# Nanobody mutants against a stress-response A/B barrel protein

The target is a stress-response A/B barrel domain-containing protein from Micrococcales.

Target sequence: MSLRHIVLWRLDADDADTRALHAEELRTRLEGLQDVIPEIDSIQVGPNVAFPGANWDVALVSEFADAEALERYIVHPAHQEVVEFVRSVTKDRAAIDVPL

Starting nanobody, numbered sequentially rather than by an antibody scheme: EVQLLESGGGEVQPGGSLRLSCAASGFTFGDYIMSWYRQAPGKQREWVSTISSLGPTGYAESVKGRFTISRDNAKNTLYLQMSSLRAEDTAVYYCAKTNYGYNGPVDIADDRYWGQGTLVTVKP

The predicted pose of the binder on its target:
């Protein structure tokens, strides 16, 4: 069953310029995984543009052919390297996987 | 309460082998993605290997082909079979509970999801 993998993050930095830089680097690194991880059917990452302070800061929306494809993505070394960067710039994470 | 207990560390000669074990309790082991990390003296903890709940595995490039991660869900145990050991593999090895796909702990600073570690020493 195809699924959509959605992740939300709160950024750790307080100042607006650092927050914008970290959000852009998250986007670049995560979207770049599509070039090396064939299981990713689609991936988009972007910053929140409404209700700052109330909303989460960055979102990932991605699609996979099934749960096994998602788990292969998770264990992939390229993804693990990006996860270390994600941990260094974020302070909170939420995720959901929904059917397509 | 989540508990992870590593064992199987020790001293070995270069080229030797060790099998690490991690006994898990306090959660439904088979539902979770599990990882091994290691920390050499004076260095940051680094990812070694991950095994998903469905079977897929991943390895850091430095250990690929030499280490094999596995799990026995009936025994709530995670394993790391290490072979062709080198001096640079000397580290404390940690078992970690991870849960990608759910809102799980991926925060390395949260020690509630780490074991105490087991020391592996590969003699020079």
């Amino acid at each position: 069953m195809s699924l959509r993998h959605i992740v939300l993050w709160r950024l750790d930095a307080d100042d607006a310029d650092t927050r914008a830089l970290h959000a852009e680097e998250l986007r670049t690194r995560l979207e770049g995984l599509q070039d090396v991880i064939p299981e990713i059917d689609s991936i988009q990452v972007g910053p929140n543009v409404a209700f700052p302070g109330a909303n989460w800061d960055v979102a990932l929306v991605s699609e996979f052919a099934d749960a096994e494809a998602l788990e292969r993505y998770i264990v992939h070394p390229a993804h693990q390297e990006v996860v270390e960067f994600v941990r260094s710039v974020t302070k909170d994470r939420a995720a959901i996987d929904v059917p397509l | 309460e989540v508990q992870l207990l590593e064992s199987g560390g020790g001293e070995v000669q270069p080229g030797g082998s060790l099998r690490l074990s991690c006994a898990a309790s306090g959660f439904t082991f088979g539902d979770y993605i599990m990882s091994w990390y290691r920390q050499a003296p004076g260095k940051q903890r680094e990812w070694v290997s991950t095994i998903s709940s469905l079977g897929p595995t991943g390895y850091a490039e430095s250990v690929k082909g030499r280490f094999t991660i596995s799990r026995d869900n009936a025994k709530n145990t995670l394993y790391l079979q290490m072979s062709s050991l080198r001096a640079e593999d000397t580290a404390v090895y940690y078992c970690a509970k991870t849960n990608y796909g759910y809102n799980g702990p991926v925060d390395i600073a949260d020690d509630r999801y780490w074991g105490q570690g087991t020391l592996v020493t590969v003699k020079p």

All structures and changes in binding described here are predictions, not measurements.

## 1. Gly104Asp

Gly104Asp is predicted to leave the binder about as potent at binding as before. In CDR3, Gly104 only grazes target Arg93, whereas the aspartate forms a salt bridge with target Arg87. The pose shifts, bringing binder Tyr102 against target Val83 and letting binder Asn103 hydrogen-bond to target Gln80. These added contacts bring no clear benefit, and the starting sequence remains the working design.

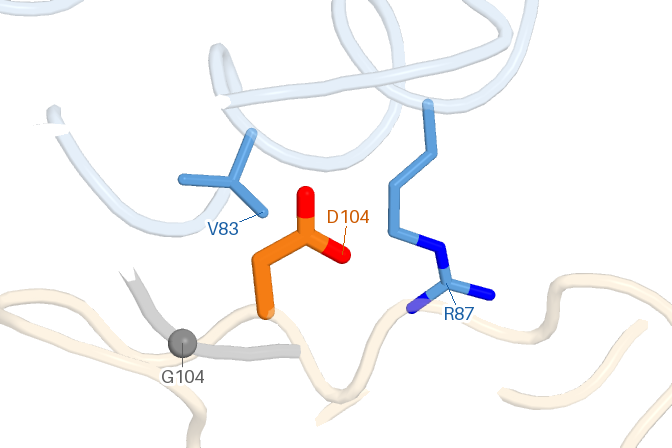
Gly104Asp, with the old binder laid onto the new pose, showing the old residue in gray, the new one in orange and target Val83 and Arg87 in blue. In every panel, a dashed line is a polar contact in that particular model; the text counts only contacts that most of the models share.

## 2. Thr50Val/Gly58Glu/Asn103Thr

Relative to the working design, Thr50Val/Gly58Glu/Asn103Thr is expected to bind worse. Beforehand, Thr50 in CDR2 rests on target Val75, Gly58 brushes the same valine, and Asn103 just reaches target Arg93. The mutant cannot be placed reliably on the target, so its contacts are unknown and no single mutation can be blamed.

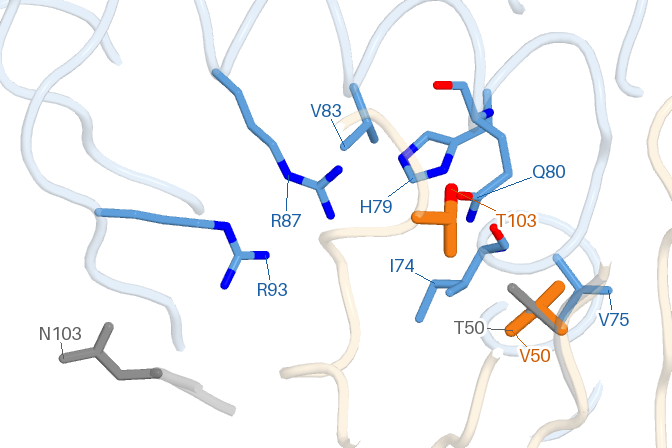
Asn103Thr and Thr50Val laid onto the earlier pose, near target Ile74, Val75, Arg87 and Arg93.

## 3. Ser52Ala

Here Ser52Ala raises predicted binding greatly. The CDR2 serine lies against target Glu71 and hydrogen-bonds to it. Alanine gives up the bond but keeps the packing, and binder Pro56 now meets that glutamate too. A plausible reading is that burying the hydroxyl costs more than its hydrogen bond repays, so a plain methyl group fits better. This mutant becomes the working design.

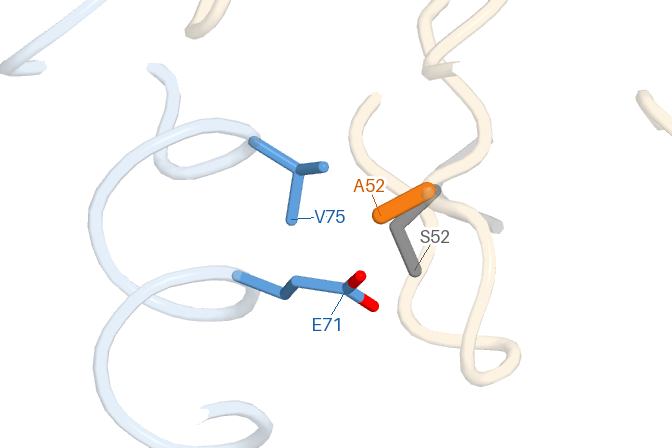
Ser52Ala beside target Glu71 and Val75.

## 4. Ser53Ile/Asn103Gly

Ser53Ile/Asn103Gly renders the binder more potent in modelled binding. Isoleucine loses the serine's side-chain hydrogen bond to target Glu71 but keeps the backbone one. The pose shifts, and binder position 103 trades faint contact with target Val83 and Arg87 for equally faint contact with Asp97. The hydroxyl at 53 appears dispensable, though the contacts do not explain the gain. Both mutations are carried forward.

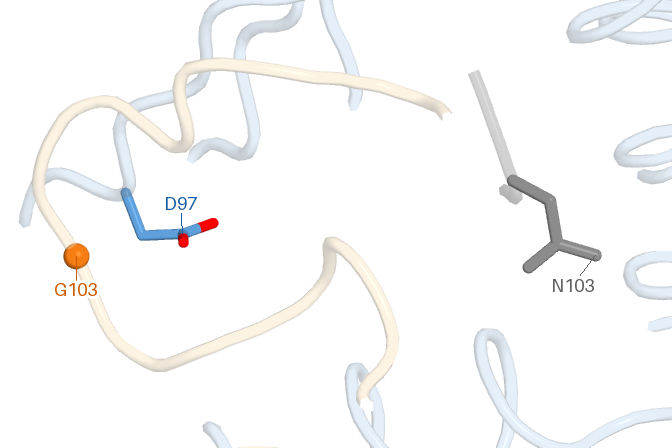
Asn103Gly near target Asp97, with the old binder laid onto the new pose.

## 5. Ile33Trp/Leu54His

Compared with the working design, Ile33Trp/Leu54His is predicted to bind far worse. Ile33 in CDR1 sits on target Ile74, and tryptophan spreads onto Glu71 and Val75 as well. Histidine adds a hydrogen bond to target Glu71 but loses the leucine's contact with target Ala67. The binder moves, and its framework Trp47 loses a hydrogen bond to target Gln80. The aliphatic side chains may simply fit this helical surface better than the rings do.

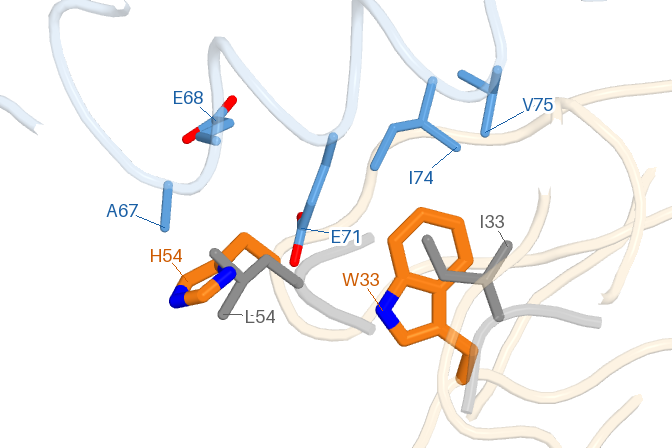
Leu54His and Ile33Trp with target Ala67, Glu68, Glu71, Ile74 and Val75.

## 6. Ala52Ser/Asp107Asn

Here Ala52Ser/Asp107Asn lowers computed binding. Serine regains its hydrogen bond to target Glu71, while binder position 107 loses its light touch on target Asp92 and Arg93. In the shifted pose, binder Asn99 and Tyr100 gain hydrogen bonds to target Arg93 and Glu71 respectively, and the one from binder Trp47 to target Gln80 breaks. The result agrees with the earlier preference for alanine at 52, although Asp107Asn may contribute.

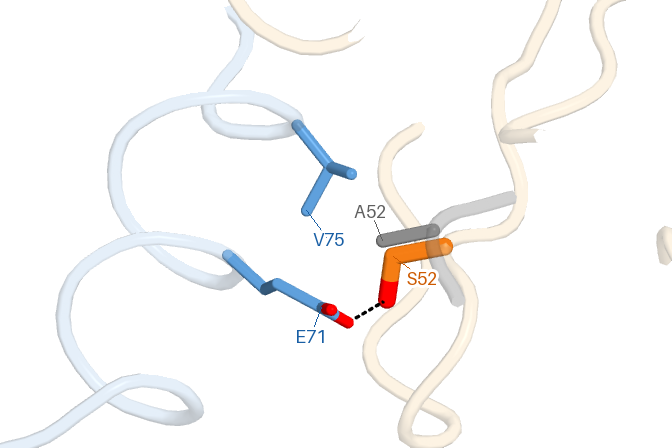
Ala52Ser beside target Glu71 and Val75.

## 7. Ile53Ser/Leu54Arg/Pro56Tyr

Ile53Ser/Leu54Arg/Pro56Tyr is predicted to make the nanobody a much less potent binder. Serine hydrogen-bonds to target Glu71, arginine forms salt bridges with target Glu68 and Glu71, and tyrosine adds a hydrogen bond to target Arg72. However, the leucine's packing against target Ala67 disappears and the pose changes. Charged groups are already well solvated by water, so pairing them may not make up for a snug nonpolar fit.

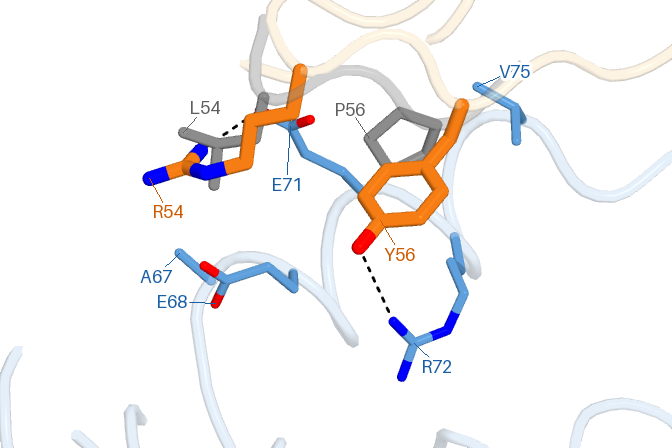
Leu54Arg and Pro56Tyr with target Ala67, Glu68, Glu71 and Arg72.

## 8. Ile53Tyr/Asn99Tyr

Relative to the working design, Ile53Tyr/Asn99Tyr is expected to bind less well. Ile53 has a backbone hydrogen bond to target Glu71, which Tyr53 hardly reaches. Asn99 lies against target Arg93 and makes a backbone hydrogen bond with it, while Tyr99 finds no lasting partner. Binder Tyr100 also comes off target Ile74 as the pose shifts, suggesting that one or both new rings unseat the loops.

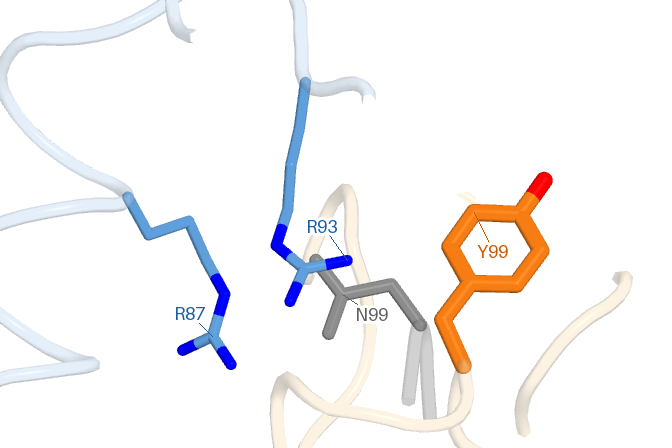
Asn99Tyr near target Arg87 and Arg93.

## 9. Gly58Val

Here Gly58Val lowers predicted binding sharply. Glycine only skims target Val75, whereas valine presses against it and the binder shifts. Binder Ile33 slides from target Ile74 to Val75, and binder Trp47 loses its hydrogen bond to target Gln80. New contacts from binder Gly101 and Tyr102 to target Arg93 do not compensate. Having no side chain at 58 probably lets CDR2 lie close to the helix.

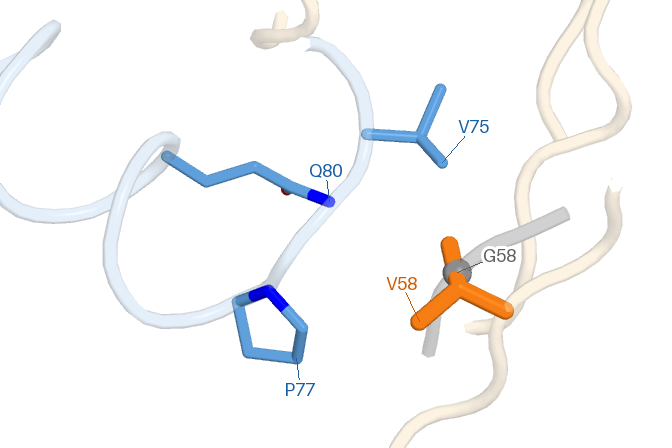
Gly58Val with target Val75, Pro77 and Gln80.

## 10. Ile33Val/Gly58Phe/Tyr100Ser

Ile33Val/Gly58Phe/Tyr100Ser renders the binder far less potent in computed binding. In the working design, Ile33 and Tyr100 both cover target Ile74, and the tyrosine also meets target His79 and Arg93. No trustworthy pose emerges for the mutant. Smaller residues could strip away that packing, and phenylalanine at 58 could crowd target Val75, but these effects cannot be separated.

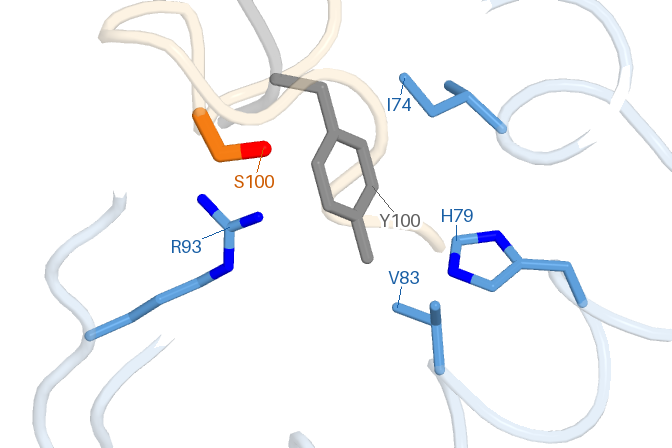
Tyr100Ser with target Ile74, His79, Val83 and Arg93.

## 11. Ala52Val/Ala109Tyr

Against the working design, Ala52Val/Ala109Tyr is predicted to bind much worse. Ala52 nestles against target Glu71, and Ala109 lies at the fringe of target Arg93. The mutant's placement is too uncertain to give contacts. Both mutations add bulk, and a branched valine may overfill the space that suits alanine, though the tyrosine could equally be responsible.

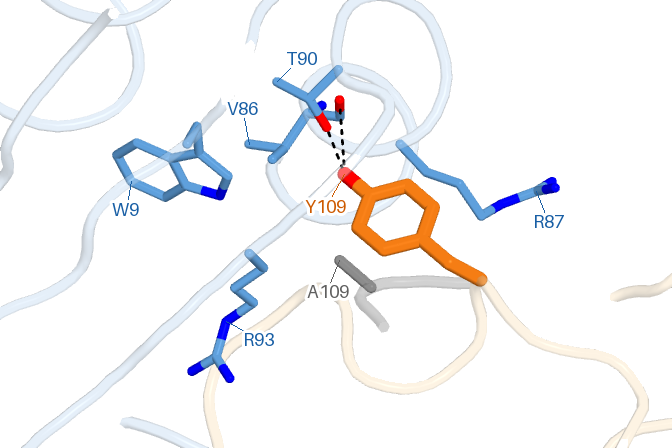
Ala109Tyr among target Trp9, Val86, Arg87, Thr90 and Arg93.

## 12. Tyr102Trp

Here Tyr102Trp keeps modelled binding about steady. The CDR3 tyrosine makes only glancing contact with target Ala67 and Glu71, and tryptophan makes none that persists, so this ring seems to contribute little. The pose shifts and binder Trp47 loses its hydrogen bond to target Gln80, which suggests that this bond alone does not explain the earlier losses. The working design keeps Tyr102.

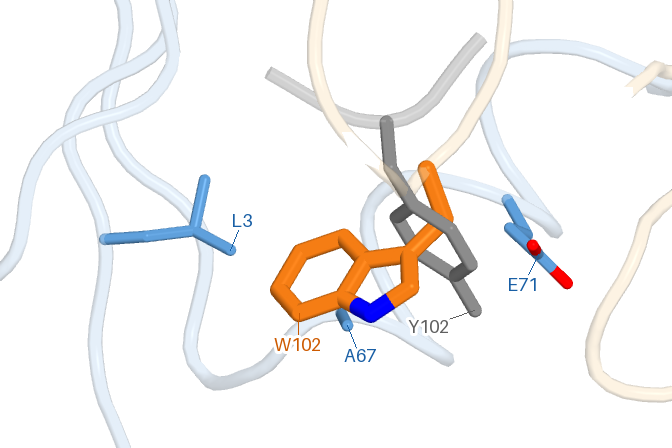
Tyr102Trp near target Leu3, Ala67 and Glu71.

## 13. Thr57Tyr/Tyr100Phe

Thr57Tyr/Tyr100Phe is expected to leave the binder far less potent at binding. Thr57 lightly touches target Val75, and Tyr100 lies against target Ile74, His79 and Arg93. The mutant has no dependable pose. Phenylalanine removes only a hydroxyl, so that group may matter, or a large ring at 57 may disturb CDR2, or both.

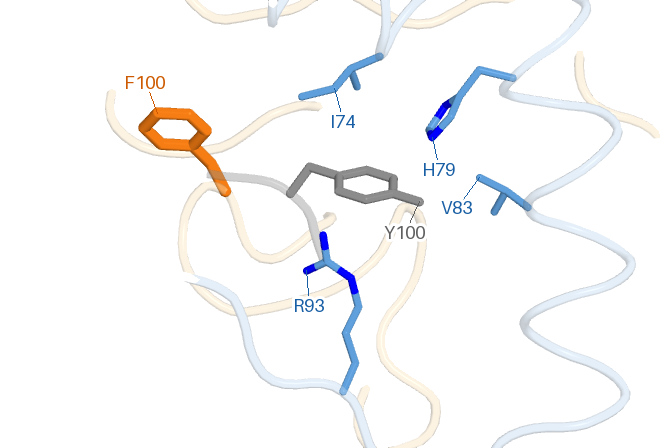
Tyr100Phe laid onto the earlier pose, with target Ile74, His79, Val83 and Arg93.

## 14. Gly101His

Relative to the working design, Gly101His is predicted to bind about the same. Glycine scarcely reaches target Asp97, and histidine has no stable contact, presumably finding room in solvent. The hydrogen bond from binder Trp47 to target Gln80 again goes without evident cost. The mutation is not kept.

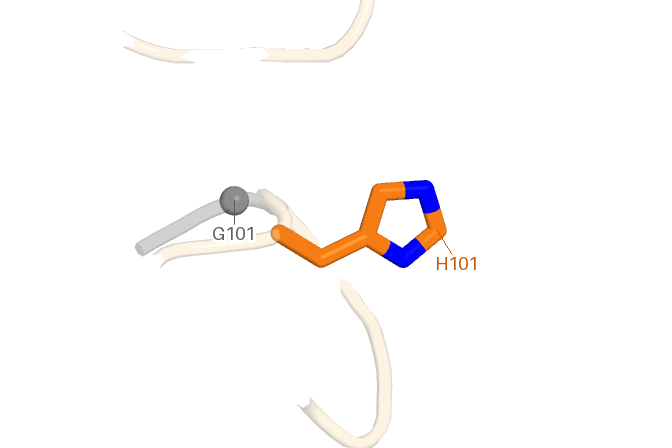
Gly101His, with no target residue close enough to draw.

## 15. Gly101Gln/Ile108Glu

Here Gly101Gln/Ile108Glu holds computed binding roughly level. The old residues have marginal contacts with target Asp97 and Arg93 respectively, and neither replacement engages the target in the shifted pose. These CDR3 positions appear to tolerate polar side chains while they have so little contact to lose. The working design is unchanged.

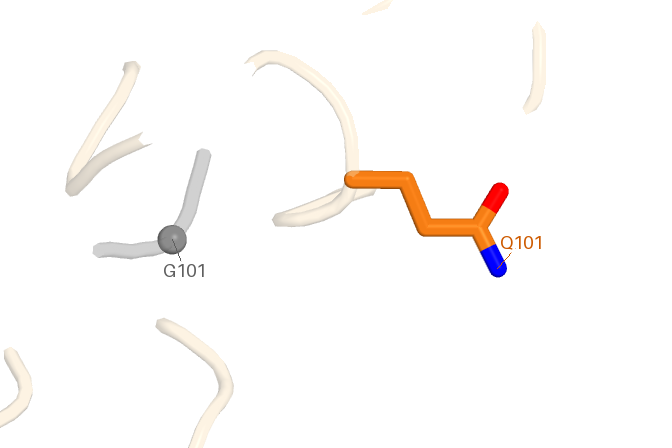
Gly101Gln, with the old binder laid onto the new pose and no target residue near enough to draw.

## 16. Tyr102Ile/Pro105Gly/Asp107Ser

Tyr102Ile/Pro105Gly/Asp107Ser is predicted to render the binder more potent at binding. The old residues make little or no contact, and the new ones only brush the target strand running from Lys91 to Ala95. The gains appear in their neighbours: binder Val106 forms a backbone-to-backbone hydrogen bond with target Arg93, and binder Ile108 gains packing and a backbone hydrogen bond with target Arg87. Binder Trp47 loses its bond to target Gln80.

Replacing a rigid proline may let CDR3 settle along the strand, and removing a negative charge near target Asp92 may help, but neither effect is isolated. All three mutations join the working design.

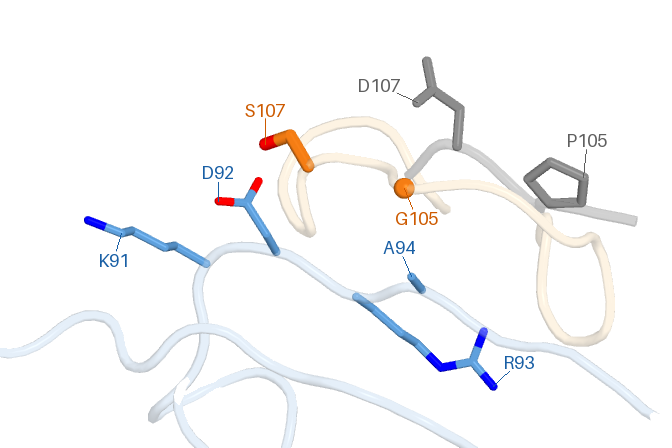
Asp107Ser and Pro105Gly along target Lys91, Asp92, Arg93 and Ala94, with the old binder laid onto the new pose.

## 17. Pro56Phe/Asn99Asp

Compared with the updated working design, Pro56Phe/Asn99Asp is expected to bind worse. Phenylalanine meets target Glu68, Glu71 and Arg72, just as proline does. Asn99 has no steady contact in this background, and aspartate only grazes target Arg93. Binder Val106 and Ile108 lose their newly gained contacts with target Arg93 and Arg87, which may account for the decline, though either mutation could be the cause. Neither is kept.

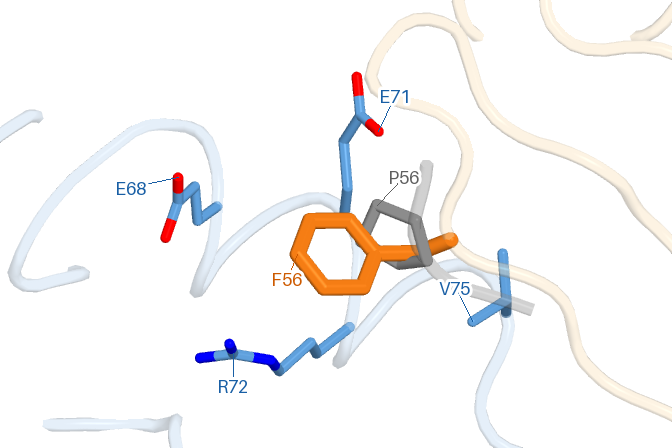
Pro56Phe with target Glu68, Glu71, Arg72 and Val75.

## The resulting design

The best design overall is mutant 16, which carries Ser52Ala/Ser53Ile/Tyr102Ile/Asn103Gly/Pro105Gly/Asp107Ser. It is predicted to bind far better than the start, and its interface is modelled with confidence.

Final sequence: EVQLLESGGGEVQPGGSLRLSCAASGFTFGDYIMSWYRQAPGKQREWVSTIAILGPTGYAESVKGRFTISRDNAKNTLYLQMSSLRAEDTAVYYCAKTNYGIGGGVSIADDRYWGQGTLVTVKP

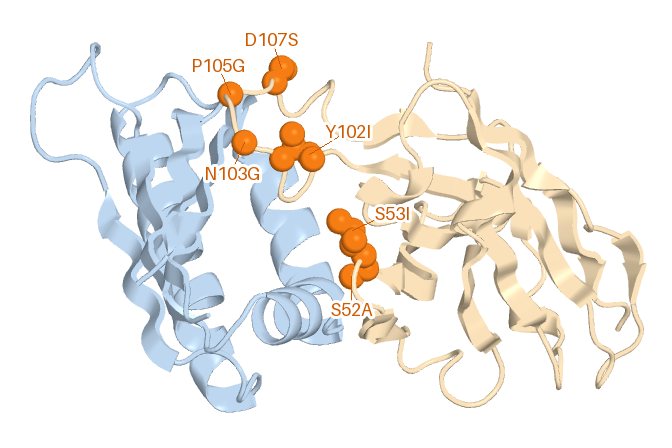
The final complex, with the target in pale blue, the binder in pale orange and side chains that differ from the start as orange spheres.

## What this target wants from a binder

Along the target helix from Ala67 to Val75, the predictions favor compact, mostly nonpolar side chains. Binder Ala52, Leu54 and Pro56 surround target Glu71, while the backbone at binder positions 53 and 54 supplies its hydrogen bonds. Binder Ile33 and Tyr100 cover target Ile74, with the tyrosine also hydrogen-bonding to target His79. Binder Thr50 rests on target Val75, and binder Trp47 on target Pro77 and Gln80. Alanine at 52 and glycine at 58 are the best-supported choices, since single mutations test each.

At the target strand, the predictions favor a CDR3 that pairs backbone to backbone, through binder Val106 with target Arg93 and binder Ile108 with target Lys91. That isoleucine also lies against target Arg87 and Thr90 to Asp92. Complementary charges sit alongside, with binder Asp111 bridging to target Arg87 and binder Arg112 to target Glu84, although no mutant tests them.

The predictions disfavor serine at binder position 52 and added bulk at 58. With less certainty, because the mutations come in combination, they also disfavor large rings at 33, 53, 56 and 57, histidine or arginine at 54, and replacing Tyr100. Overall, they reward close fit and backbone pairing more consistently than extra side-chain hydrogen bonds or salt bridges.